The target is bacterial 8-oxo-dGTP diphosphatase: MASKRPTWIPVVTAMIRKGDHVLVGKRPEGHTLAGQWEFPGGKIEIGESPEEALARELQEELGIEAEVGEIQLACTHSYPEVGILLVFFEVRFWKGEPKPVHHTELKWILPEELAKIEIPEANRRLLPKIMELLS

The starting binder is a nanobody, numbered sequentially along its chain: QVQLQESGGGLVQAGGSLRLSCAASGSTFGIYSMGWYRQAPGKEREFVAAIIDDGSTLYRDSVKGRFTISRDNAKNTVYLQMNSLKPEDTAVYYCAALKWDGQYLEPYWGQGTQVTVSS

Predicted complex (target, then binder):
């Protein structure tokens, strides 16, 4: 079988905002990034819009029925054989109370606190842009 | 957790062949790709080849036509057949796997196996 061009996998992520605070979740046990904090989100599946995917992920991970807002940032992270297209959405409205269905812990933090907690390296490189968007 | 165990490294004369194997065990669900990187003394680790879960392959240009990556679909095992070996292929070869972990692809590494090609 001949080699093909690397595939890009789209991932959607939510900046869920309540007042001046944003919601982060602590990654579950059982992998190398366990205990680091992340914004909720996941892979877009075939047949979904980005907004549908994010709504589904937020229901699955947090148990909320979210109104997906505007795209805030799009960026890439890649390996030789595959790339990740990461799209951040703002979420300001939802029904229900966020619960740690997937994560070990949820936390509402101020944007400036993001620099003080452990986050995945991919997000750490984006931190200046993320903090500017949240300010 | 994924554990990767390499085998098949060694000393070989230029022009010779060697076959590397890498078996994945542990939490292997969600592995997107498996492949090989290599690192020569004083150099950065570089991509060699990968096979993706759909069976497609990718190679570093300098090894195309000489190296072939393949997979045993019944096992989480990949092979790197290295033919027409050259002294510049001398390196520690690392098995690598990319696995989905929530919204991230995380790399997992083997411990490495030495390949030495003498002239």
């Amino acid at each position: 079988m001949a080699s093909k061009r690397p595939t890009w996998i789209p991932v959607v992520t939510a900046m869920i905002r309540k007042g001046d605070h944003v919601l982060v979740g602590k990654r579950p046990e059982g992998h190398t990034l366990a205990g680091q904090w992340e914004f909720p989100g996941g892979k877009i599946e075939i047949g979904e819009s980005p907004e549908e995917a994010l709504a589904r992920e937020l229901q699955e991970e947090l148990g909320i029925e979210a109104e997906v807002g505007e795209i805030q940032l799009a960026c890439t992270h890649s390996y030789p054989e595959v790339g990740i297209l990461l799209v951040f959405f703002e979420v300001r409205f939802w029904k229900g109370e966020p619960k740690p269905v997937h994560h070990t812990e949820l936390k509402w933090i101020l944007p400036e606190e993001l620099a003080k907690i452990e986050i995945p390296e991919a997000n750490r490189r984006l931190l200046p842009k993320i903090m500017e968007l949240l300010s | 957790q994924v554990q990767l165990q390499e085998s098949g490294g060694g000393l070989v004369q230029a022009g010779g062949s060697l076959r590397l194997s890498c078996a994945a065990s542990g939490s292997t669900f969600g592995i997107y790709s498996m492949g090989w990187y290599r690192q020569a003394p004083g150099k950065e680790r570089e991509f060699v080849a990968a096979i993706i879960d759909d069976g497609s392959t990718l190679y570093r240009d300098s090894v195309k036509g000489r190296f072939t990556i393949s997979r045993d679909n019944a096992k989480n095992t990949v092979y790197l057949q290295m033919n027409s070996l050259k002294p510049e292929d001398t390196a520690v070869y690392y098995c690598a796997a990319l696995k989905w972990d929530g919204q991230y692809l995380e790399p997992y590494w083997g411990q490495g196996t030495q390949v030495t090609v003498s002239s």

All structures and outcomes here are computed views of the interface, not laboratory measurements.

## Step 1: Ser33Pro

Does Ser33Pro, in CDR1, raise, lower or preserve predicted binding?

Prediction: It lowers it relative to the starting design, our first reference. Binder Ser33 hydrogen-bonds to Glu81 in a target loop. Proline still touches Glu81 but has no hydroxyl to make that bond, which may contribute to the decline.

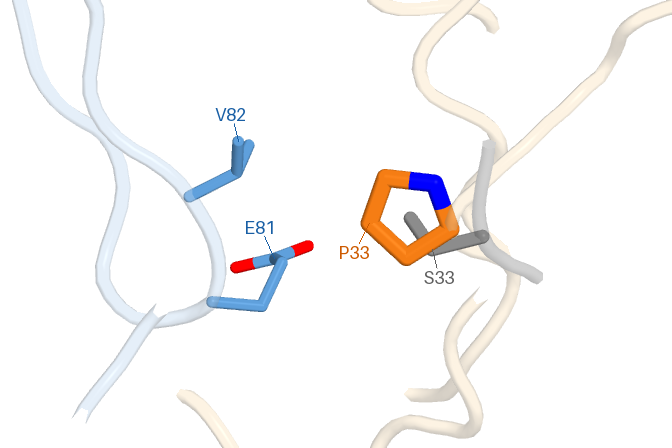
Ser33Pro, with the old side chain gray, the new one orange, and target Glu81 and Val82 blue. In every panel, a dashed line is a polar contact in that particular model; a bond that most other predictions lack is treated as absent in the text.

## Step 2: Ser33Lys

What does Ser33Lys do to predicted binding?

Prediction: It weakens it greatly. Lysine might seem a natural partner for target Glu81, but no reliable bound arrangement emerges. The site may lack room for a long side chain.

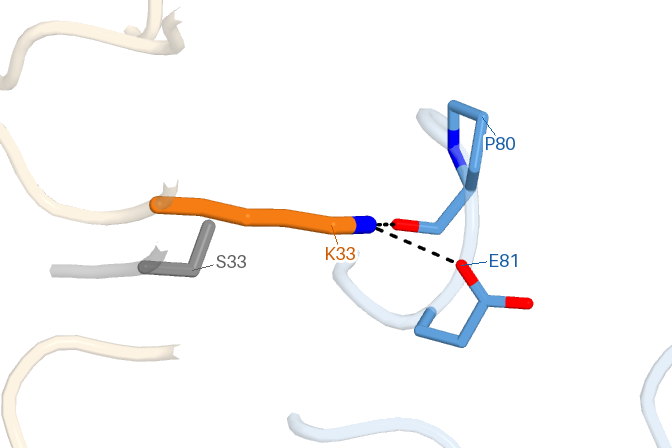
Ser33Lys beside target Pro80 and Glu81.

## Step 3: Mutations in every CDR

Briefly: Ser33Tyr, Thr57Asn, Glu106Tyr and Pro107Arg together, and modelled binding?

Prediction: They impair it severely. In the reference, binder Ser33 and Glu106 hydrogen-bond to target Glu81 and Thr32 respectively, while Thr57 and Pro107 only graze the target. The mutant cannot be placed reliably, so contacts cannot identify a culprit.

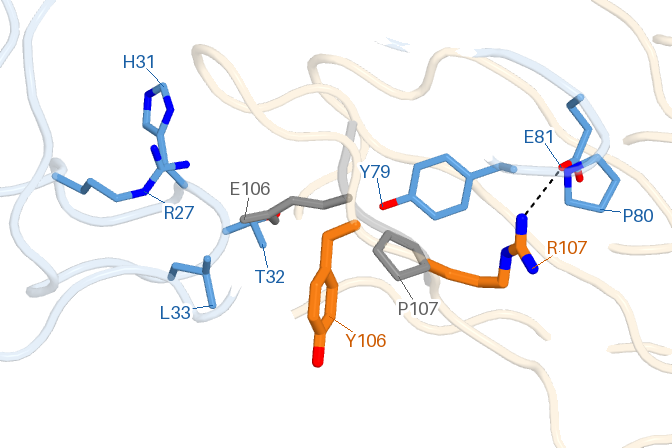
Glu106Tyr and Pro107Arg near target Thr32, Leu33 and Tyr79.

## Step 4: Thr57Ile and Leu98Phe

Do Thr57Ile in CDR2 and Leu98Phe in CDR3 raise, lower or preserve expected binding?

Prediction: They lower it. Binder Ile57 rests against target Met1, and Phe98 keeps leucine's contacts with target Tyr79 and Glu81. However, Glu81 trades its hydrogen bond with binder Ser33 for one with Tyr37. The bulkier ring may disturb this area, though neither mutation is tested alone.

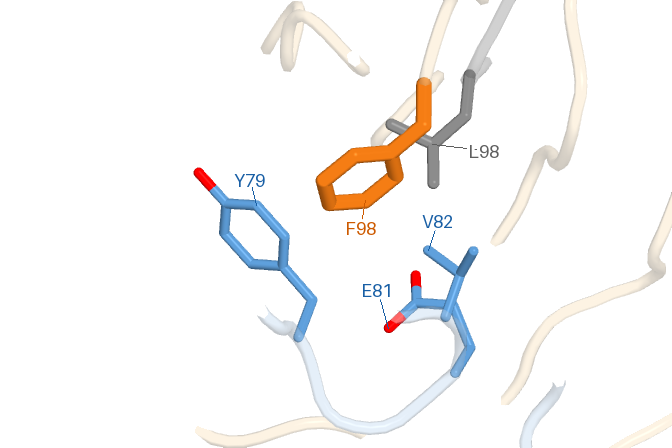
Leu98Phe with target Tyr79, Glu81 and Val82.

## Step 5: Ser33Asp and Leu98Phe

What do Ser33Asp and Leu98Phe do to computed binding?

Prediction: They weaken it sharply, leaving no dependable structure. Both original residues touch target Glu81, so aspartate could repel that acid while phenylalanine crowds it.

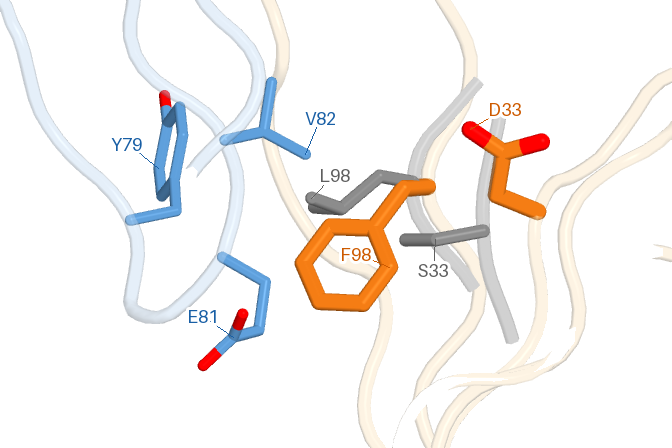
Leu98Phe and Ser33Asp near target Tyr79, Glu81 and Val82.

## Step 6: Leu58Tyr and Glu106Thr

Briefly: Leu58Tyr in CDR2 with Glu106Thr in CDR3, and predicted binding?

Prediction: They improve it, and both enter the reference. Binder position 58 keeps target Glu81 and exchanges Pro80 for Pro6; aromatic rings often sit well against proline. Binder Thr106 still touches target Thr32, without glutamate's hydrogen bond or its contact with target Leu33, and binder Lys99 now meets Thr32 too. Either mutation could supply the gain.

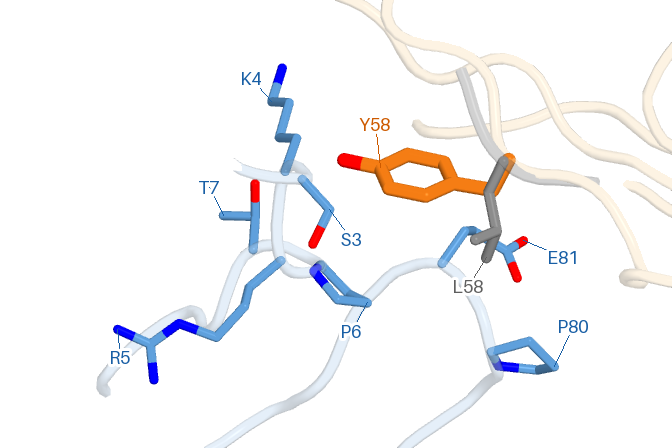
Leu58Tyr among target Pro6, Pro80 and Glu81.

## Step 7: Trp100Phe

Does Trp100Phe, in CDR3, raise, lower or preserve modelled binding?

Prediction: It raises it and joins the reference. Both rings lie against target Ile9, Val11, Lys43 and Ile84, a largely hydrophobic patch of strands. The smaller ring may let the binder settle better: its Tyr58 gains a hydrogen bond to the target's Arg5 backbone, its Gln103 bonds to target Glu38, and its Leu105 reaches target Gly83.

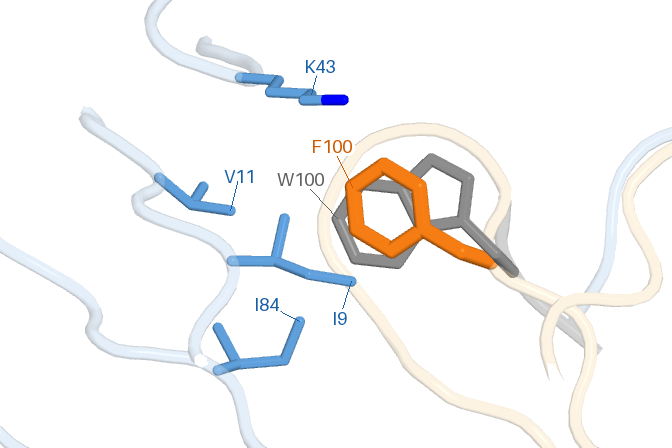
Trp100Phe with target Ile9, Val11, Lys43 and Ile84.

## Step 8: Positions 31, 58, 100 and 106

What do Ile31Leu, Tyr58Lys, Phe100Trp and Thr106Val do to predicted binding?

Prediction: They weaken it. Binder Lys58 loses tyrosine's packing along target Lys4 to Pro6 and its bond to the Arg5 backbone, while Trp100 undoes the previous gain. Both plausibly hurt. Binder Val106 adds contact with target Leu33, and position 31 has no lasting contact either way.

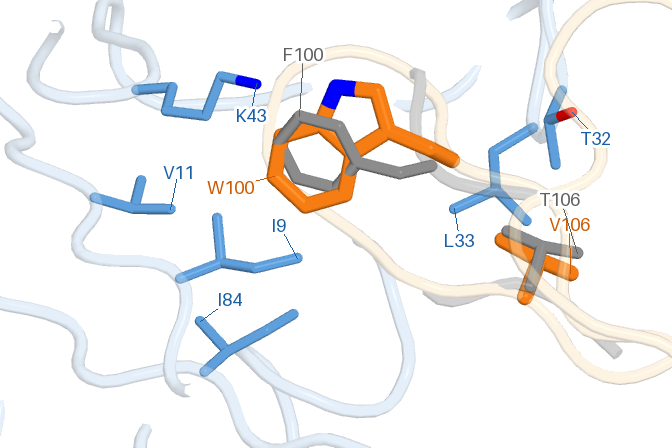
Phe100Trp and Thr106Val with target Ile9, Thr32, Leu33 and Ile84.

## Step 9: Leu105Val

Briefly: Leu105Val in CDR3, and expected binding?

Prediction: It impairs it. Binder Leu105 covers target Tyr79, Val82, Gly83 and Ile84. The shorter valine misses Gly83, suggesting that it fills this hydrophobic surface less fully. Binder Tyr58 also loses its bond to the target backbone.

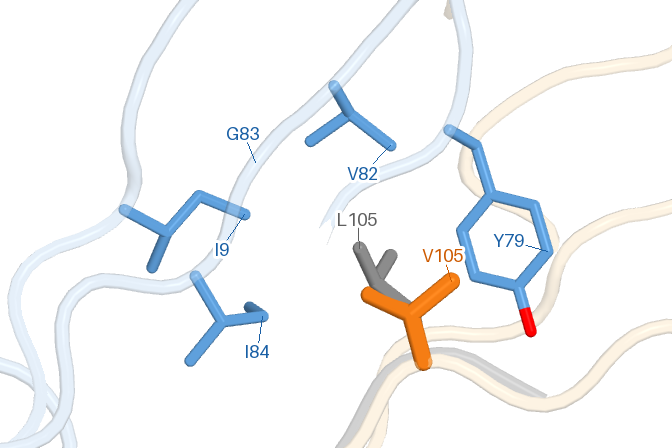
Leu105Val beside target Tyr79, Val82, Gly83 and Ile84.

## Step 10: Mutations in CDR1 and CDR2

Do Phe29Leu, Ile52Phe, Thr57Ala and Tyr58Phe raise, lower or preserve predicted binding?

Prediction: They raise it, and all pass into the reference. Binder Phe52 keeps target Glu81 and adds Lys4, whose long aliphatic stem suits a ring. Where Thr57 only grazed the target, Ala57 forms backbone-to-backbone hydrogen bonds with target Ala2 and Lys4. Binder Phe58 gives up target Lys4 and Arg5 but touches Pro6, Pro80 and Glu81. Position 29 makes no lasting contact. No mutation can be credited individually.

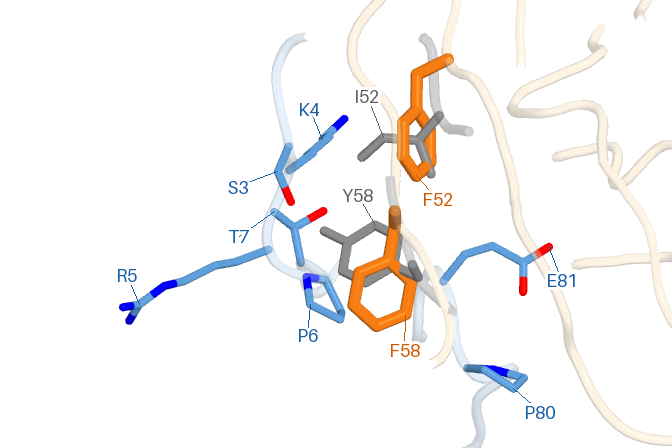
Tyr58Phe and Ile52Phe with target Lys4, Pro6, Pro80 and Glu81.

## Step 11: Mutations in CDR2 and CDR3

What do Ile51Leu, Phe52Ile, Gly102Lys and Pro107Ile do to modelled binding?

Prediction: They weaken it greatly. Replacing a glycine that hardly meets the target, binder Lys102 forms a salt bridge with target Glu38 and bonds to nearby backbone, but lies close to the target's positive Arg27. The binder shifts, its position 52 loses target Lys4, and its position 107 loses target Tyr79; position 51 stays out of steady contact. Repulsion, crowding and lost packing may together outweigh the new bonds.

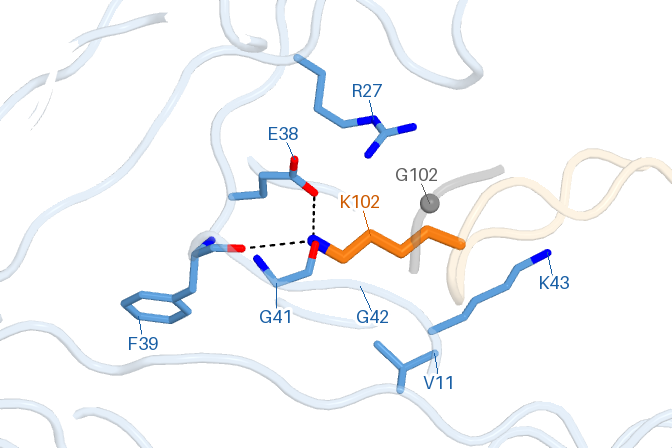
Gly102Lys among target Arg27, Glu38, Phe39 and Gly41.

## Step 12: Phe58Tyr

Briefly: Phe58Tyr and computed binding?

Prediction: No notable effect, and the reference keeps Phe58. Either ring touches target Pro6 and Glu81. Tyrosine misses target Pro80, and binder Ser33 loses its hydrogen bond, at little apparent cost. This suggests that the gain in step 10 comes mainly from its other mutations.

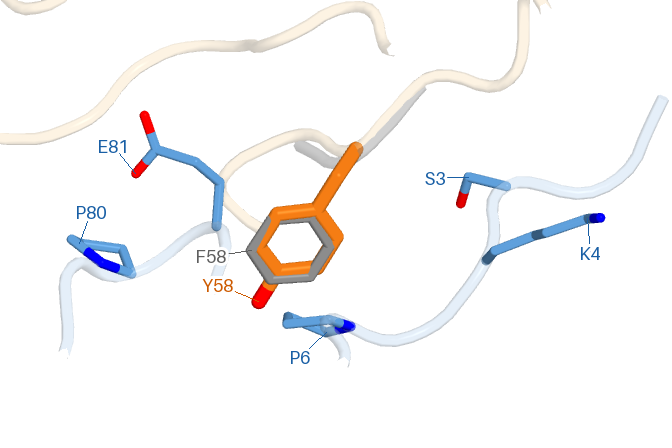
Phe58Tyr beside target Pro6, Pro80 and Glu81.

## Step 13: Pro107Trp

Does Pro107Trp, in CDR3, raise, lower or preserve predicted binding?

Prediction: It lowers it. Tryptophan keeps proline's contact with target Tyr79 and adds Glu81. Yet binder Leu98 loses target Tyr79, binder Leu105 loses target Gly83, and the hydrogen bond from binder Ser33 disappears. The large ring probably displaces its neighbours.

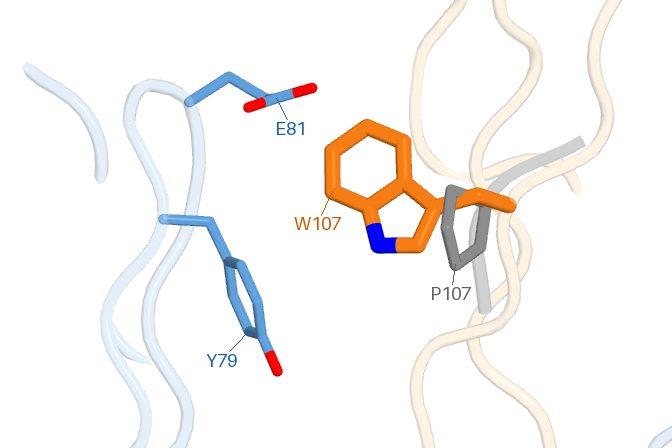
Pro107Trp with target Tyr79 and Glu81.

## Step 14: Phe52Lys

What does Phe52Lys, in CDR2, do to expected binding?

Prediction: It weakens it. Lysine hydrogen-bonds to target Thr7 and the Arg5 backbone, and touches target Glu81 without forming a salt bridge. Binder positions 52 and 56 both lose target Lys4, so that packing may be worth more than the new polar contacts.

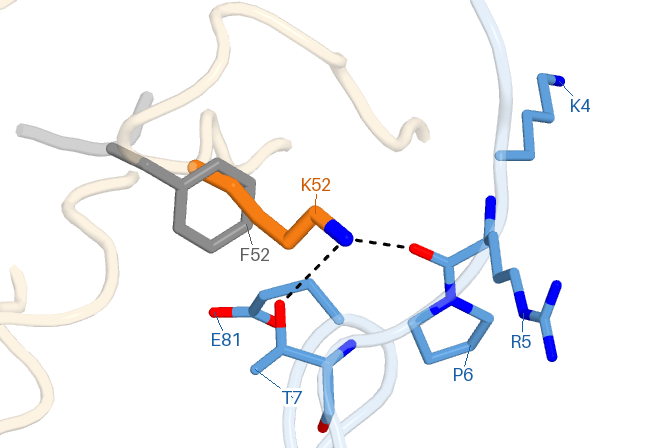
Phe52Lys near target Lys4, Arg5, Thr7 and Glu81.

## Step 15: Phe58Glu and Leu98Met

Briefly: Phe58Glu with Leu98Met, and predicted binding?

Prediction: They impair it. Binder Glu58 abandons the ring's contacts with target Pro6, Pro80 and Glu81, and binder Met98 keeps target Tyr79 but loses Glu81. An acid seems ill suited to prolines and another acid, although the mutations' effects cannot be separated.

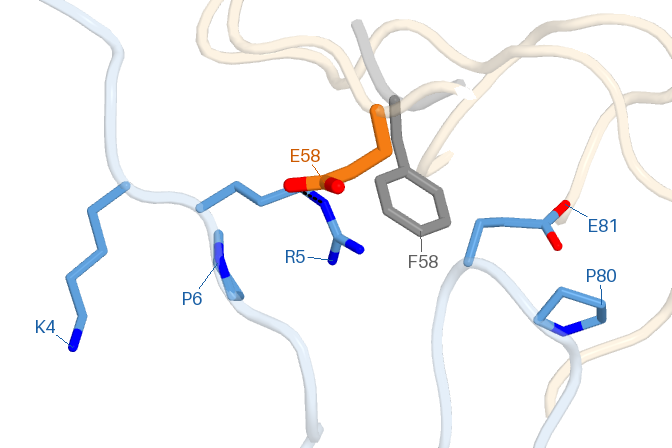
Phe58Glu with target Arg5, Pro6, Pro80 and Glu81.

## Step 16: Tyr104Thr and Leu105Phe

Do Tyr104Thr and Leu105Phe, in CDR3, raise, lower or preserve modelled binding?

Prediction: They lower it. Binder Tyr104 nestles among target Arg27, Leu33, Glu38 and Pro120 and hydrogen-bonds to Asn123, whereas threonine only skims this pocket. Binder Phe105 exchanges target Gly83 for Ile9. The vacated pocket is a plausible cause, but either mutation may contribute.

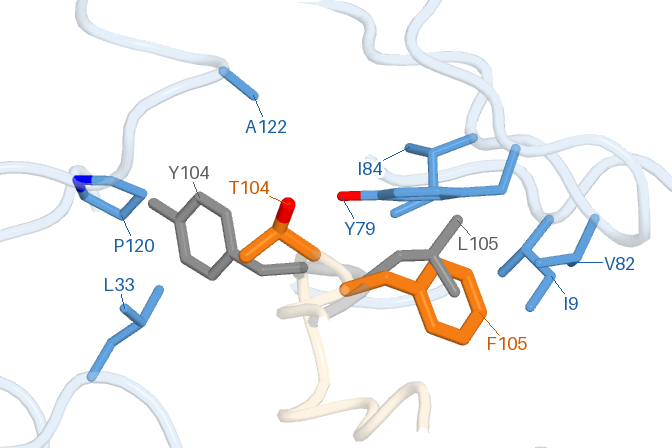
Leu105Phe and Tyr104Thr with target Ile9, Leu33, Tyr79 and Pro120.

## What the predictions favor

The best design overall, predicted to bind far better than the start, is: QVQLQESGGGLVQAGGSLRLSCAASGSTLGIYSMGWYRQAPGKEREFVAAIFDDGSAFYRDSVKGRFTISRDNAKNTVYLQMNSLKPEDTAVYYCAALKFDGQYLTPYWGQGTQVTVSS

It carries Phe29Leu, Ile52Phe, Thr57Ala, Leu58Phe, Trp100Phe and Glu106Thr.

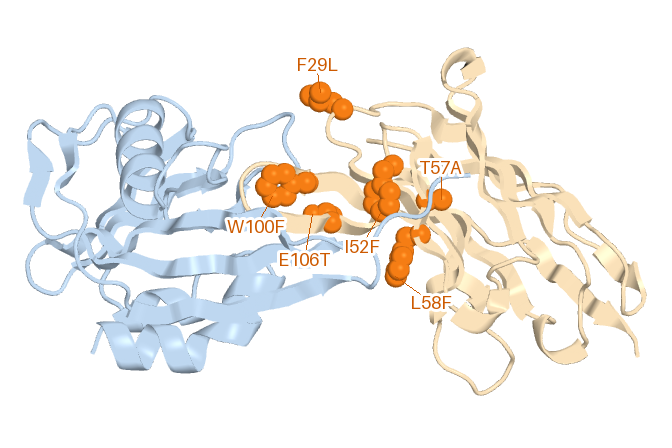
The final complex, with the target pale blue, the binder pale orange and side chains that differ from the start as orange spheres.

In CDR3, the predictions favor closely fitted side chains: phenylalanine over tryptophan at 100 on the target's hydrophobic strands, leucine over valine at 105, and proline over tryptophan at 107. The best design also retains Tyr104 in its pocket, Asp101 paired with target Arg27, and Gln103 bonded to the target backbone.

Around target Glu81 and the target's N-terminus, they favor a small serine at binder position 33, leucine at 98, phenylalanine at 52, and phenylalanine or tyrosine at 58, with Ala57 pairing through its backbone.

They argue against charged residues at binder positions 33, 52, 58 and 102, and against a bulky ring at 98, although the evidence at 58, 98 and 102 comes only from combined mutations. Preserving snug packing appears to suit this target better than adding a charge near an opposite one.